Side-chain substitutions in a minibinder against a Roseicyclus peptidase inhibitor I78 family protein

The surface that the binder covers on its target, a peptidase inhibitor I78 family protein from Roseicyclus, consists of two short helical stretches and the loops that follow them. It mixes glycines and hydrophobic side chains with polar and charged ones. The binder is a helical miniprotein of 94 residues. All structures and outcomes described here are computed predictions, and none has been checked by experiment.

Target sequence: MRPMIALALALLPACVQAQSDDACGAAGFQGLIGQTGQIARLLELAQPARVIGPGDMVTMDYRPDRINFEIDDHDRIAVVRCG

Starting binder sequence: SESYSELSDDELIELILILIEFLYRNTGGSPDIVIVIMKAIVKLIANIDDKELRRKIMKEALELFREMMKNGSFKGLDDDEFESLIKKMEKEVN

Structure prediction before any mutation:
Amino acid sequence: MRPMIALALALLPACVQAQSDDACGAAGFQGLIGQTGQIARLLELAQPARVIGPGDMVTMDYRPDRINFEIDDHDRIAVVRCG
Amino acid sequence: SESYSELSDDELIELILILIEFLYRNTGGSPDIVIVIMKAIVKLIANIDDKELRRKIMKEALELFREMMKNGSFKGLDDDEFESLIKKMEKEVN
Repeated sequence: MRPMIALALALLPACVQAQSDDACGAAGFQGLIGQTGQIARLLELAQPARVIGPGDMVTMDYRPDRINFEIDDHDRIAVVRCG
Repeated sequence: SESYSELSDDELIELILILIEFLYRNTGGSPDIVIVIMKAIVKLIANIDDKELRRKIMKEALELFREMMKNGSFKGLDDDEFESLIKKMEKEVN
């Protein structure tokens, strides 16, 4: 089965987060969660980006390099993720 | 694109402060993110209607960016890209 060294690393939340696929750079924007959605709309990003409002229909395609800013009903950034 | 001139000076300042706080809290971010946020800050300042307030805030942001660069807050940021932004800001201050 797994070696004990690998299991010990898996117990650390930071190690799990360090293994995530973050091709769009979403990890670097987590600090904007809770801020006005105007910030998400103002950024000029090099990667593909979309700002998803409440009730918006999103495509079923997955693009690992596209960053998504999901906006809640109070016009606050709720989620930042790749897809 | 969106026009920032529709925002009042107070609304612009609020957004500028949010982005500056983000830079302080997220200094370990990638250099690509840092430059995007810095450019957004400069663009927001450039849309402040009050000319004296705009110049003052641009000067303060310039001094802040230099201090953060000196303290190592922007590891890996391309020196040429940073200096290009600084020169643009200096032009607005002077």

Substitutions are always in the binder. Each variant is made from, and compared with, the best design so far, called the parent.

The first variant has tryptophan in place of Leu15, which rests against target Ile39, and tyrosine in place of Lys43, which forms a salt bridge with target Glu44. It ranks far lower than the starting design and cannot be placed reliably on the target. The bulky indole may crowd the interface, but its effect cannot be separated from that of the tyrosine.

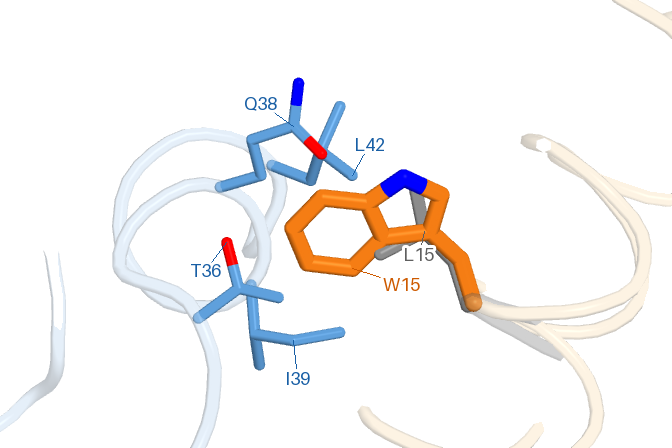
Tryptophan (orange) in place of Leu15 (gray), laid onto the parent's pose, with target Thr36, Gln38, Ile39 and Leu42 in blue. In every panel, a dashed line is a polar contact in that particular model; the text goes by what most predictions agree on, which may be fewer bonds.

Valine in place of Leu19 alters another residue of binder helix 2 that touches target Ile39. The substitution is predicted to weaken binding. Valine still reaches Ile39, and binder Lys43 gains a contact with target Leu42. The shorter, beta-branched side chain probably fills the space less well, and it is also less suited to a helix.

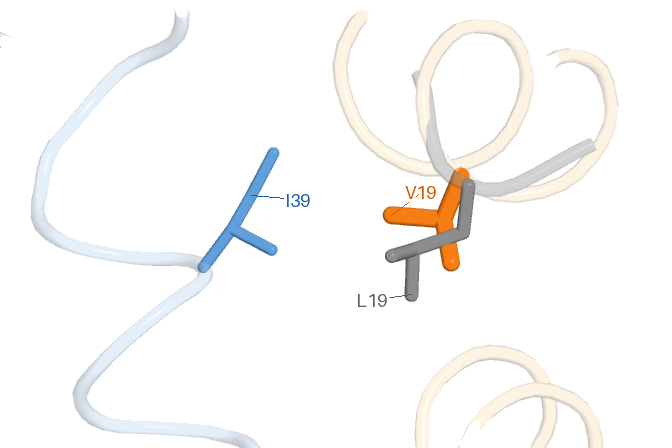
Valine in place of Leu19, beside target Ile39.

Methionine in place of Phe22 removes a ring that lies across target Phe29, Gly31 and Leu32. The ranking is essentially unchanged, and the parent is kept. Methionine covers the same residues, while binder Asn26 gains a hydrogen bond to the backbone of target Gly28 and binder Leu15 shifts from target Ile39 to Gln35 and Thr36. A long, flexible nonpolar chain can apparently stand in for the ring.

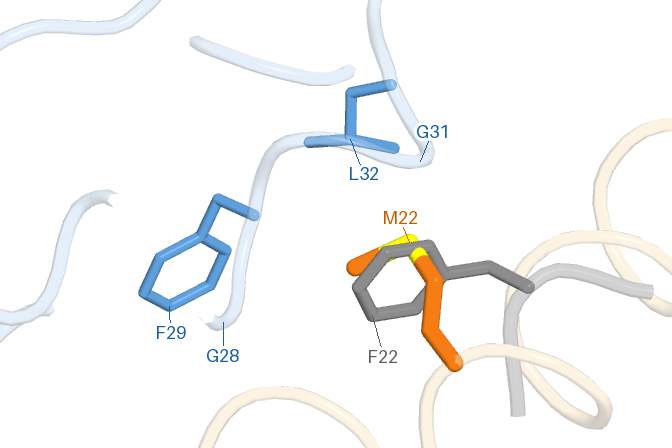
Methionine in place of Phe22, with target Gly28, Phe29, Gly31 and Leu32.

On binder helix 3, tyrosine in place of Val36 enlarges a residue that sits against target Leu43 and Leu45. This variant comes out behind in the prediction. Tyrosine keeps target Leu45 and reaches Ala46 but gives up Leu43, suggesting that the ring is too large to settle where valine does.

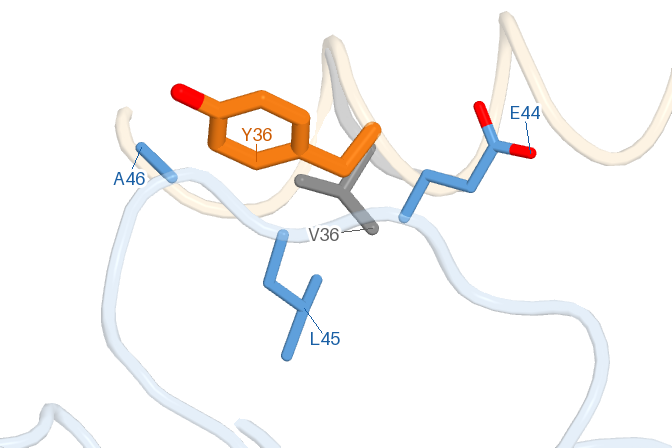
Tyrosine in place of Val36, with the parent laid onto the new pose near target Glu44, Leu45 and Ala46.

The next variant combines valine in place of Phe22, leucine in place of Ile33, methionine in place of Val36 and arginine in place of Lys43. In the parent, the first two cover the target helix from Gly28 to Leu32, and the others meet the target loop from Leu43 to Leu45. The combination ranks far worse, with no dependable binding geometry. Shortening residue 22 is a plausible cause, although any of the substitutions could contribute.

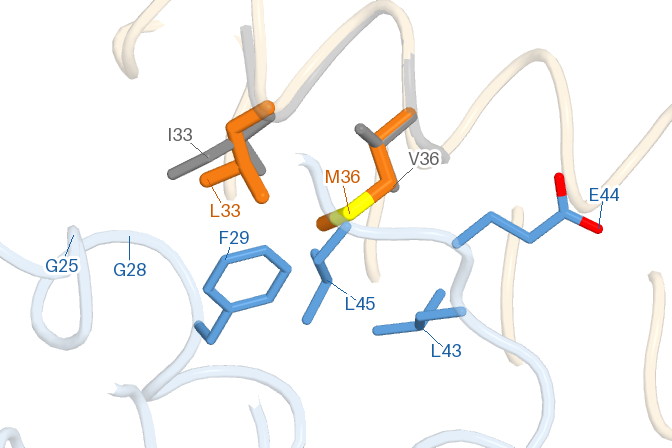
Methionine in place of Val36 and leucine in place of Ile33, laid onto the parent's pose near target Gly28, Phe29, Leu43 and Leu45.

Isoleucine in place of Leu19 and alanine in place of Phe22 change, respectively, the contact with target Ile39 and the cover over target Phe29, Gly31 and Leu32. Together they are expected to hurt greatly. The prediction settles on no clear complex, perhaps because alanine's methyl group leaves most of the ring's space empty while isoleucine reshapes the packing next to it.

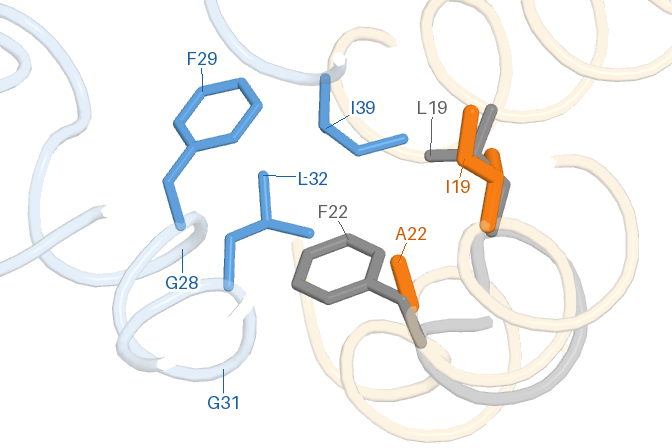
Alanine in place of Phe22 and isoleucine in place of Leu19, laid onto the parent's pose near target Phe29, Gly31, Leu32 and Ile39.

Another variant carries phenylalanine in place of both Tyr4 and Leu19, proline in place of Phe22 and histidine in place of Val36. Binder Tyr4 leans on target Leu42 and hydrogen-bonds to its backbone, while the others touch target residues that include Ile39, Leu32 and Leu45, in that order. The variant falls far behind the parent, and its position on the target is uncertain. Proline may distort binder helix 2, and phenylalanine lacks the tyrosine hydroxyl, but neither effect is isolated.

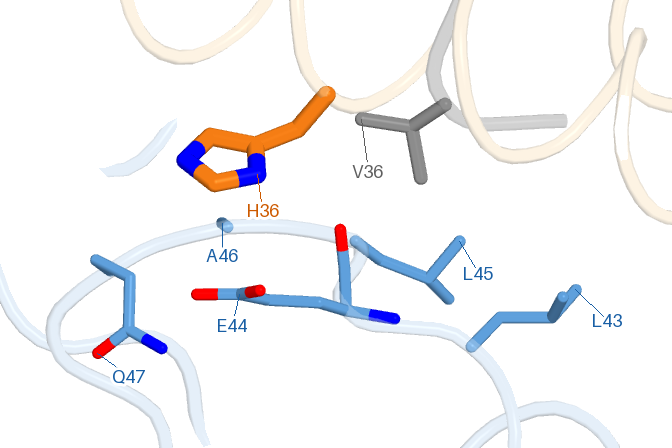
Histidine in place of Val36, beside target residues Leu43 through Gln47.

Isoleucine in place of Leu19 recurs with tyrosine in place of Phe22, valine in place of Ile33 and glutamate in place of Ile37. The first three original residues contact target Ile39 and the stretch from Gly28 to Leu32, whereas Ile37 only grazes target Phe29 and Leu43. This set ranks much lower and yields no trustworthy contacts. One possible cost is stripping water from a hydroxyl and a carboxylate to set them against a nonpolar surface.

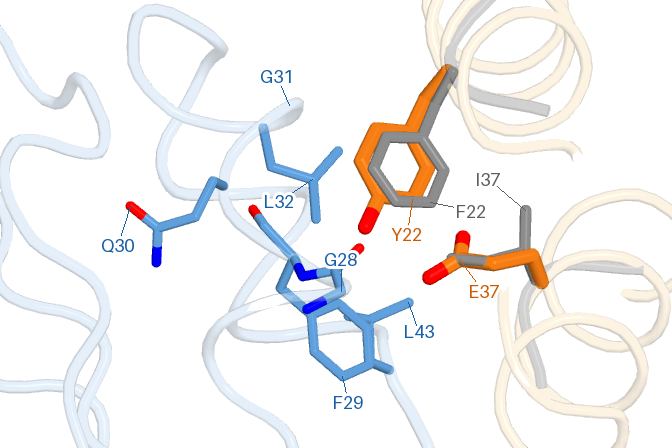
Tyrosine in place of Phe22 and glutamate in place of Ile37, laid onto the parent's pose near target Phe29, Gly31, Leu32 and Leu43.

Nearer the binder's amino terminus, a variant has histidine in place of Tyr4, tyrosine in place of Leu7, lysine in place of Leu15 and asparagine in place of Ile18. In the parent, Tyr4 meets target Leu42, Leu7 brushes target Gln38, and Leu15 and Ile18 share target Ile39, with Ile18 also touching target Gln35. Binding is predicted to weaken greatly, and no reliable arrangement emerges. Surrounding target Ile39 with charged and polar groups may be part of the reason.

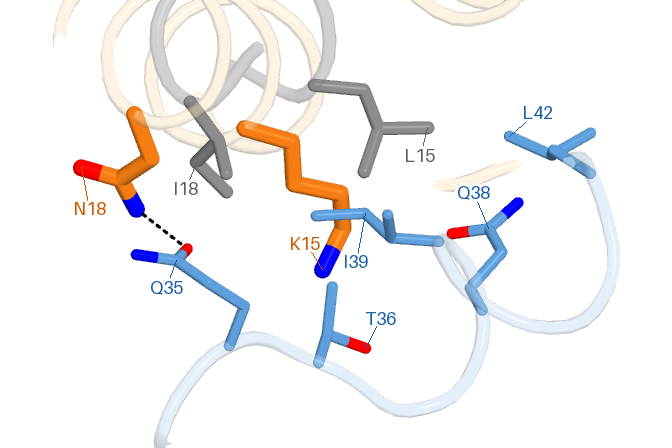
Lysine in place of Leu15 and asparagine in place of Ile18, with target Gln35, Thr36, Gln38, Ile39 and Leu42.

Phenylalanine in place of Leu7 changes only the binder loop residue that skims target Gln38. The variant ranks level with the parent and is not retained. The ring makes fuller contact with Gln38, but packing against this polar side chain seems to add little.

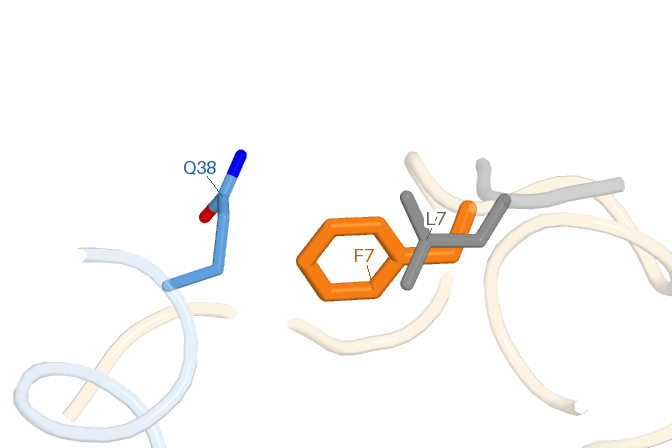
Phenylalanine in place of Leu7, beside target Gln38.

Alanine in place of Ile18, methionine in place of Leu19, valine in place of Ile33 and phenylalanine in place of Leu44 come together. On the target, the original residues touch Gln35 and Ile39 from position 18, Ile39 from 19, Gly28 and Phe29 from 33, and Leu42 from 44. The prediction shows little difference, so the starting design remains the parent. Alanine nearly loses touch with its partners, while the other new residues keep theirs. Binder Val36 also picks up target Phe29, and binder Lys43 lies against target Glu44. These nonpolar exchanges may each be tolerated, or their gains and losses may cancel.

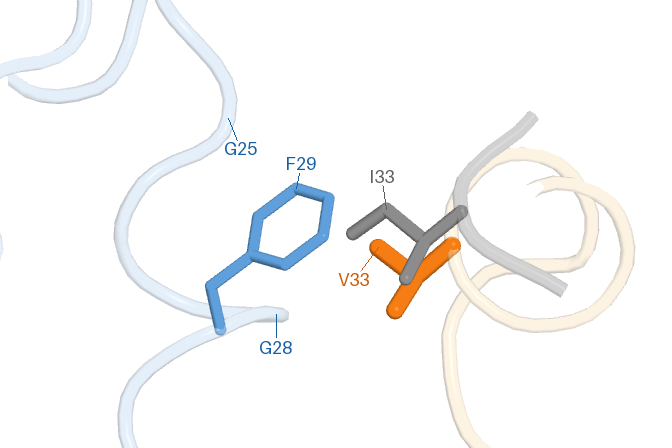
Valine in place of Ile33, with target Gly25, Gly28 and Phe29.

Phenylalanine in place of Lys43 puts an uncharged ring where the binder pairs with target Glu44. This variant ranks higher and becomes the parent. The salt bridge is gone, but the ring rests on target Leu42, and binder Tyr4 gains a hydrogen bond to the backbone of target Gln38. Covering the leucine probably outweighs an ion pair that has to compete with water.

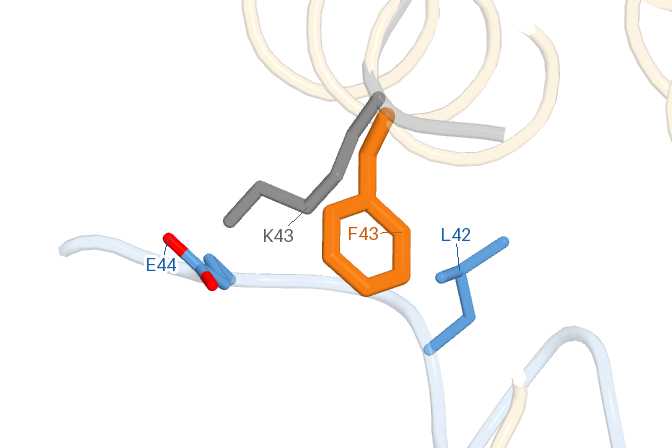
Phenylalanine in place of Lys43, with target Leu42 and Glu44.

With Phe43 now in the binder, leucine in place of Ala40 extends a small side chain that touches target Leu42. The substitution is expected to hurt and is not kept. Leucine reaches both Leu42 and Leu43 of the target, but binder Phe43 loses Leu42, binder Val36 loses Leu43, and the hydrogen bond from binder Tyr4 to target Gln38 disappears. In this setting, the larger residue appears to displace its neighbors.

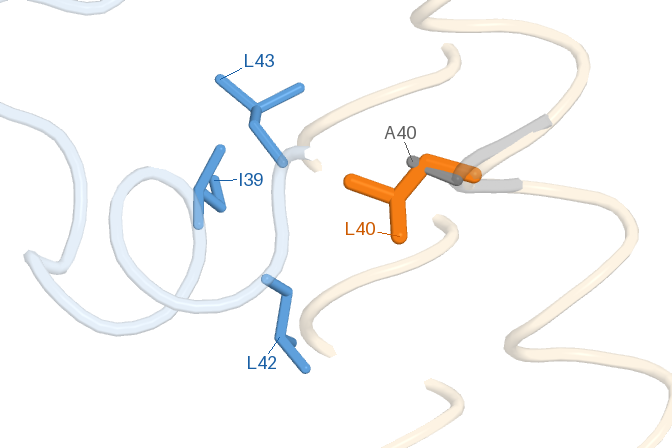
Leucine in place of Ala40, with target Ile39, Leu42 and Leu43.

A further variant has glutamate in place of Tyr4, lysine in place of Phe22 and methionine in place of both Ile33 and Ile37. The parent's Tyr4 hydrogen-bonds to the target backbone at Gln38 and Leu42, and the other three gather around target Phe29, with Ile37 only just in contact. The result ranks far worse, and its docking is unresolved. Charges at two formerly aromatic contacts are a likely burden, though the methionines may also matter.

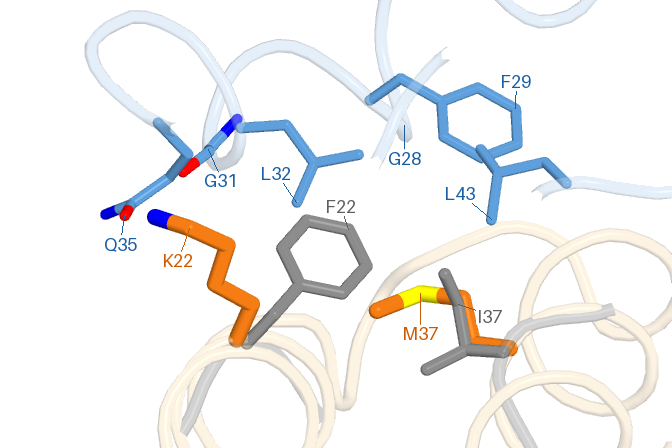
Lysine in place of Phe22 and methionine in place of Ile37, laid onto the parent's pose near target Phe29, Gly31, Leu32 and Leu43.

Lysine in place of Phe22 is also combined with lysine in place of Glu2, methionine in place of Leu7 and phenylalanine in place of Leu19. Binder Glu2 forms a hydrogen bond with target Gln38 and a salt bridge with target Arg41. Binder residues 7, 19 and 22 face target Gln38, Ile39 and the Phe29 to Leu32 patch, respectively. The variant comes out far behind, without a credible binding mode. Lys2 might repel target Arg41, and Lys22 would again bring charge to a nonpolar patch.

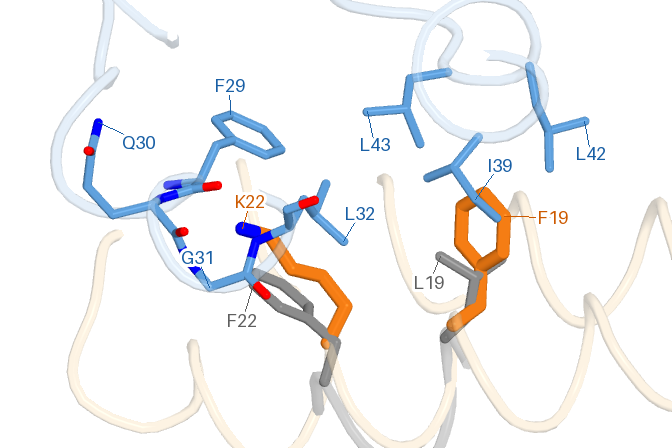
Lysine in place of Phe22 and phenylalanine in place of Leu19, laid onto the parent's pose near target Phe29, Leu32, Ile39 and Leu42.

Arginine in place of Glu21, which has no persistent target contact, is paired with valine in place of Ile33, which sits against target Gly28 and Phe29. The pair is predicted to strengthen binding, and both substitutions pass into the new parent. Valine keeps the same partners and arginine makes no lasting contact, so the contacts do not explain the gain. Neither substitution can be credited alone.

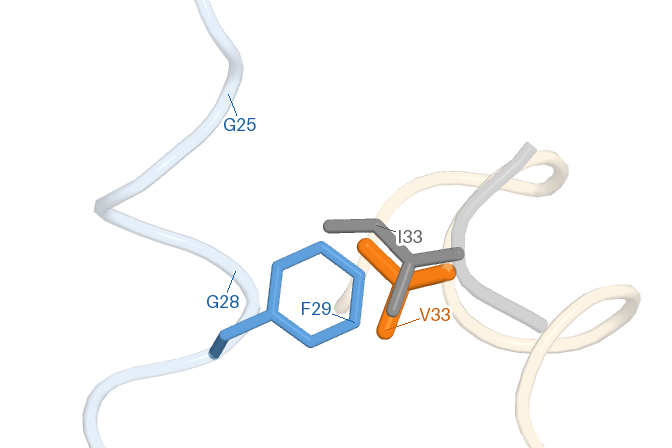
Valine in place of Ile33, near target Gly25, Gly28 and Phe29.

The next variant has leucine in place of each of Ser3, Gly29 and Ala40, with arginine in place of Phe43. Binder Ser3 and Gly29 have no stable contact with the target, while Ala40 and Phe43 both touch target Leu42. It ranks better, and all four substitutions are kept. Binder Leu3 now lies against target Arg41 and Leu42, binder Leu29 covers target Gly28, and binder Leu40 meets target Leu42 and Leu43. Binder Arg43 hydrogen-bonds to the backbone of target Leu42 and runs alongside target Glu44, forming a salt bridge with it. Elsewhere, binder Leu15 gains target Gln38, while binder Glu2 loses its salt bridge and Tyr4 its hydrogen bonds to the target backbone. Leu40 may fit better once Phe43 no longer competes for target Leu42, or the other substitutions may simply outweigh its cost.

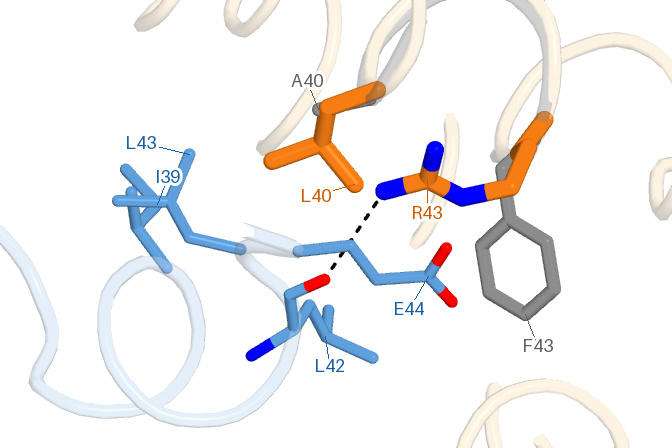
Leucine in place of Ala40 and arginine in place of Phe43, with target Ile39, Leu42, Leu43 and Glu44.

This variant is the best design overall. It ranks far higher than the starting design, and its interface is predicted with confidence. The binder residues that differ from the start are Leu3, Arg21, Leu29, Val33, Leu40 and Arg43.

Final binder sequence: SELYSELSDDELIELILILIRFLYRNTGLSPDVVIVIMKLIVRLIANIDDKELRRKIMKEALELFREMMKNGSFKGLDDDEFESLIKKMEKEVN

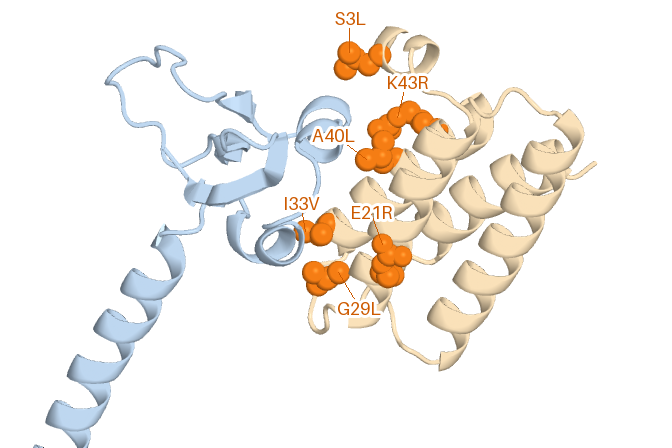
The whole final complex, with the target in pale blue, the binder in pale orange and the side chains that differ from the start as orange spheres.

The predictions favor a broad nonpolar binder face whose side chains are sized to the target surface. On helix 2, Ile18 and Leu19 cover target Ile39, with Leu15 beside target Gln38, and position 19 does better with leucine than with valine. Position 22 suits a large nonpolar residue, phenylalanine or methionine, over target Gly31 and Leu32. Binder Leu29 and Val33 extend the cover around target Gly28, where the lack of a side chain allows close approach, and compact Val36 meets target Leu45.

Around target Leu42, the favored design gathers Leu3, Tyr4 and Leu40, with Arg43 reaching the target backbone and Glu44. Binder positions 40 and 43 are best considered together, since phenylalanine at 43 does better with alanine at 40, whereas leucine at 40 comes out ahead only in the combination that includes arginine. The predictions disfavor tyrosine at position 36. With less certainty, because the evidence comes from combined substitutions, they also argue against small, polar or helix-breaking residues at position 22 and against new charges within the nonpolar face, as at positions 15, 22 and 37.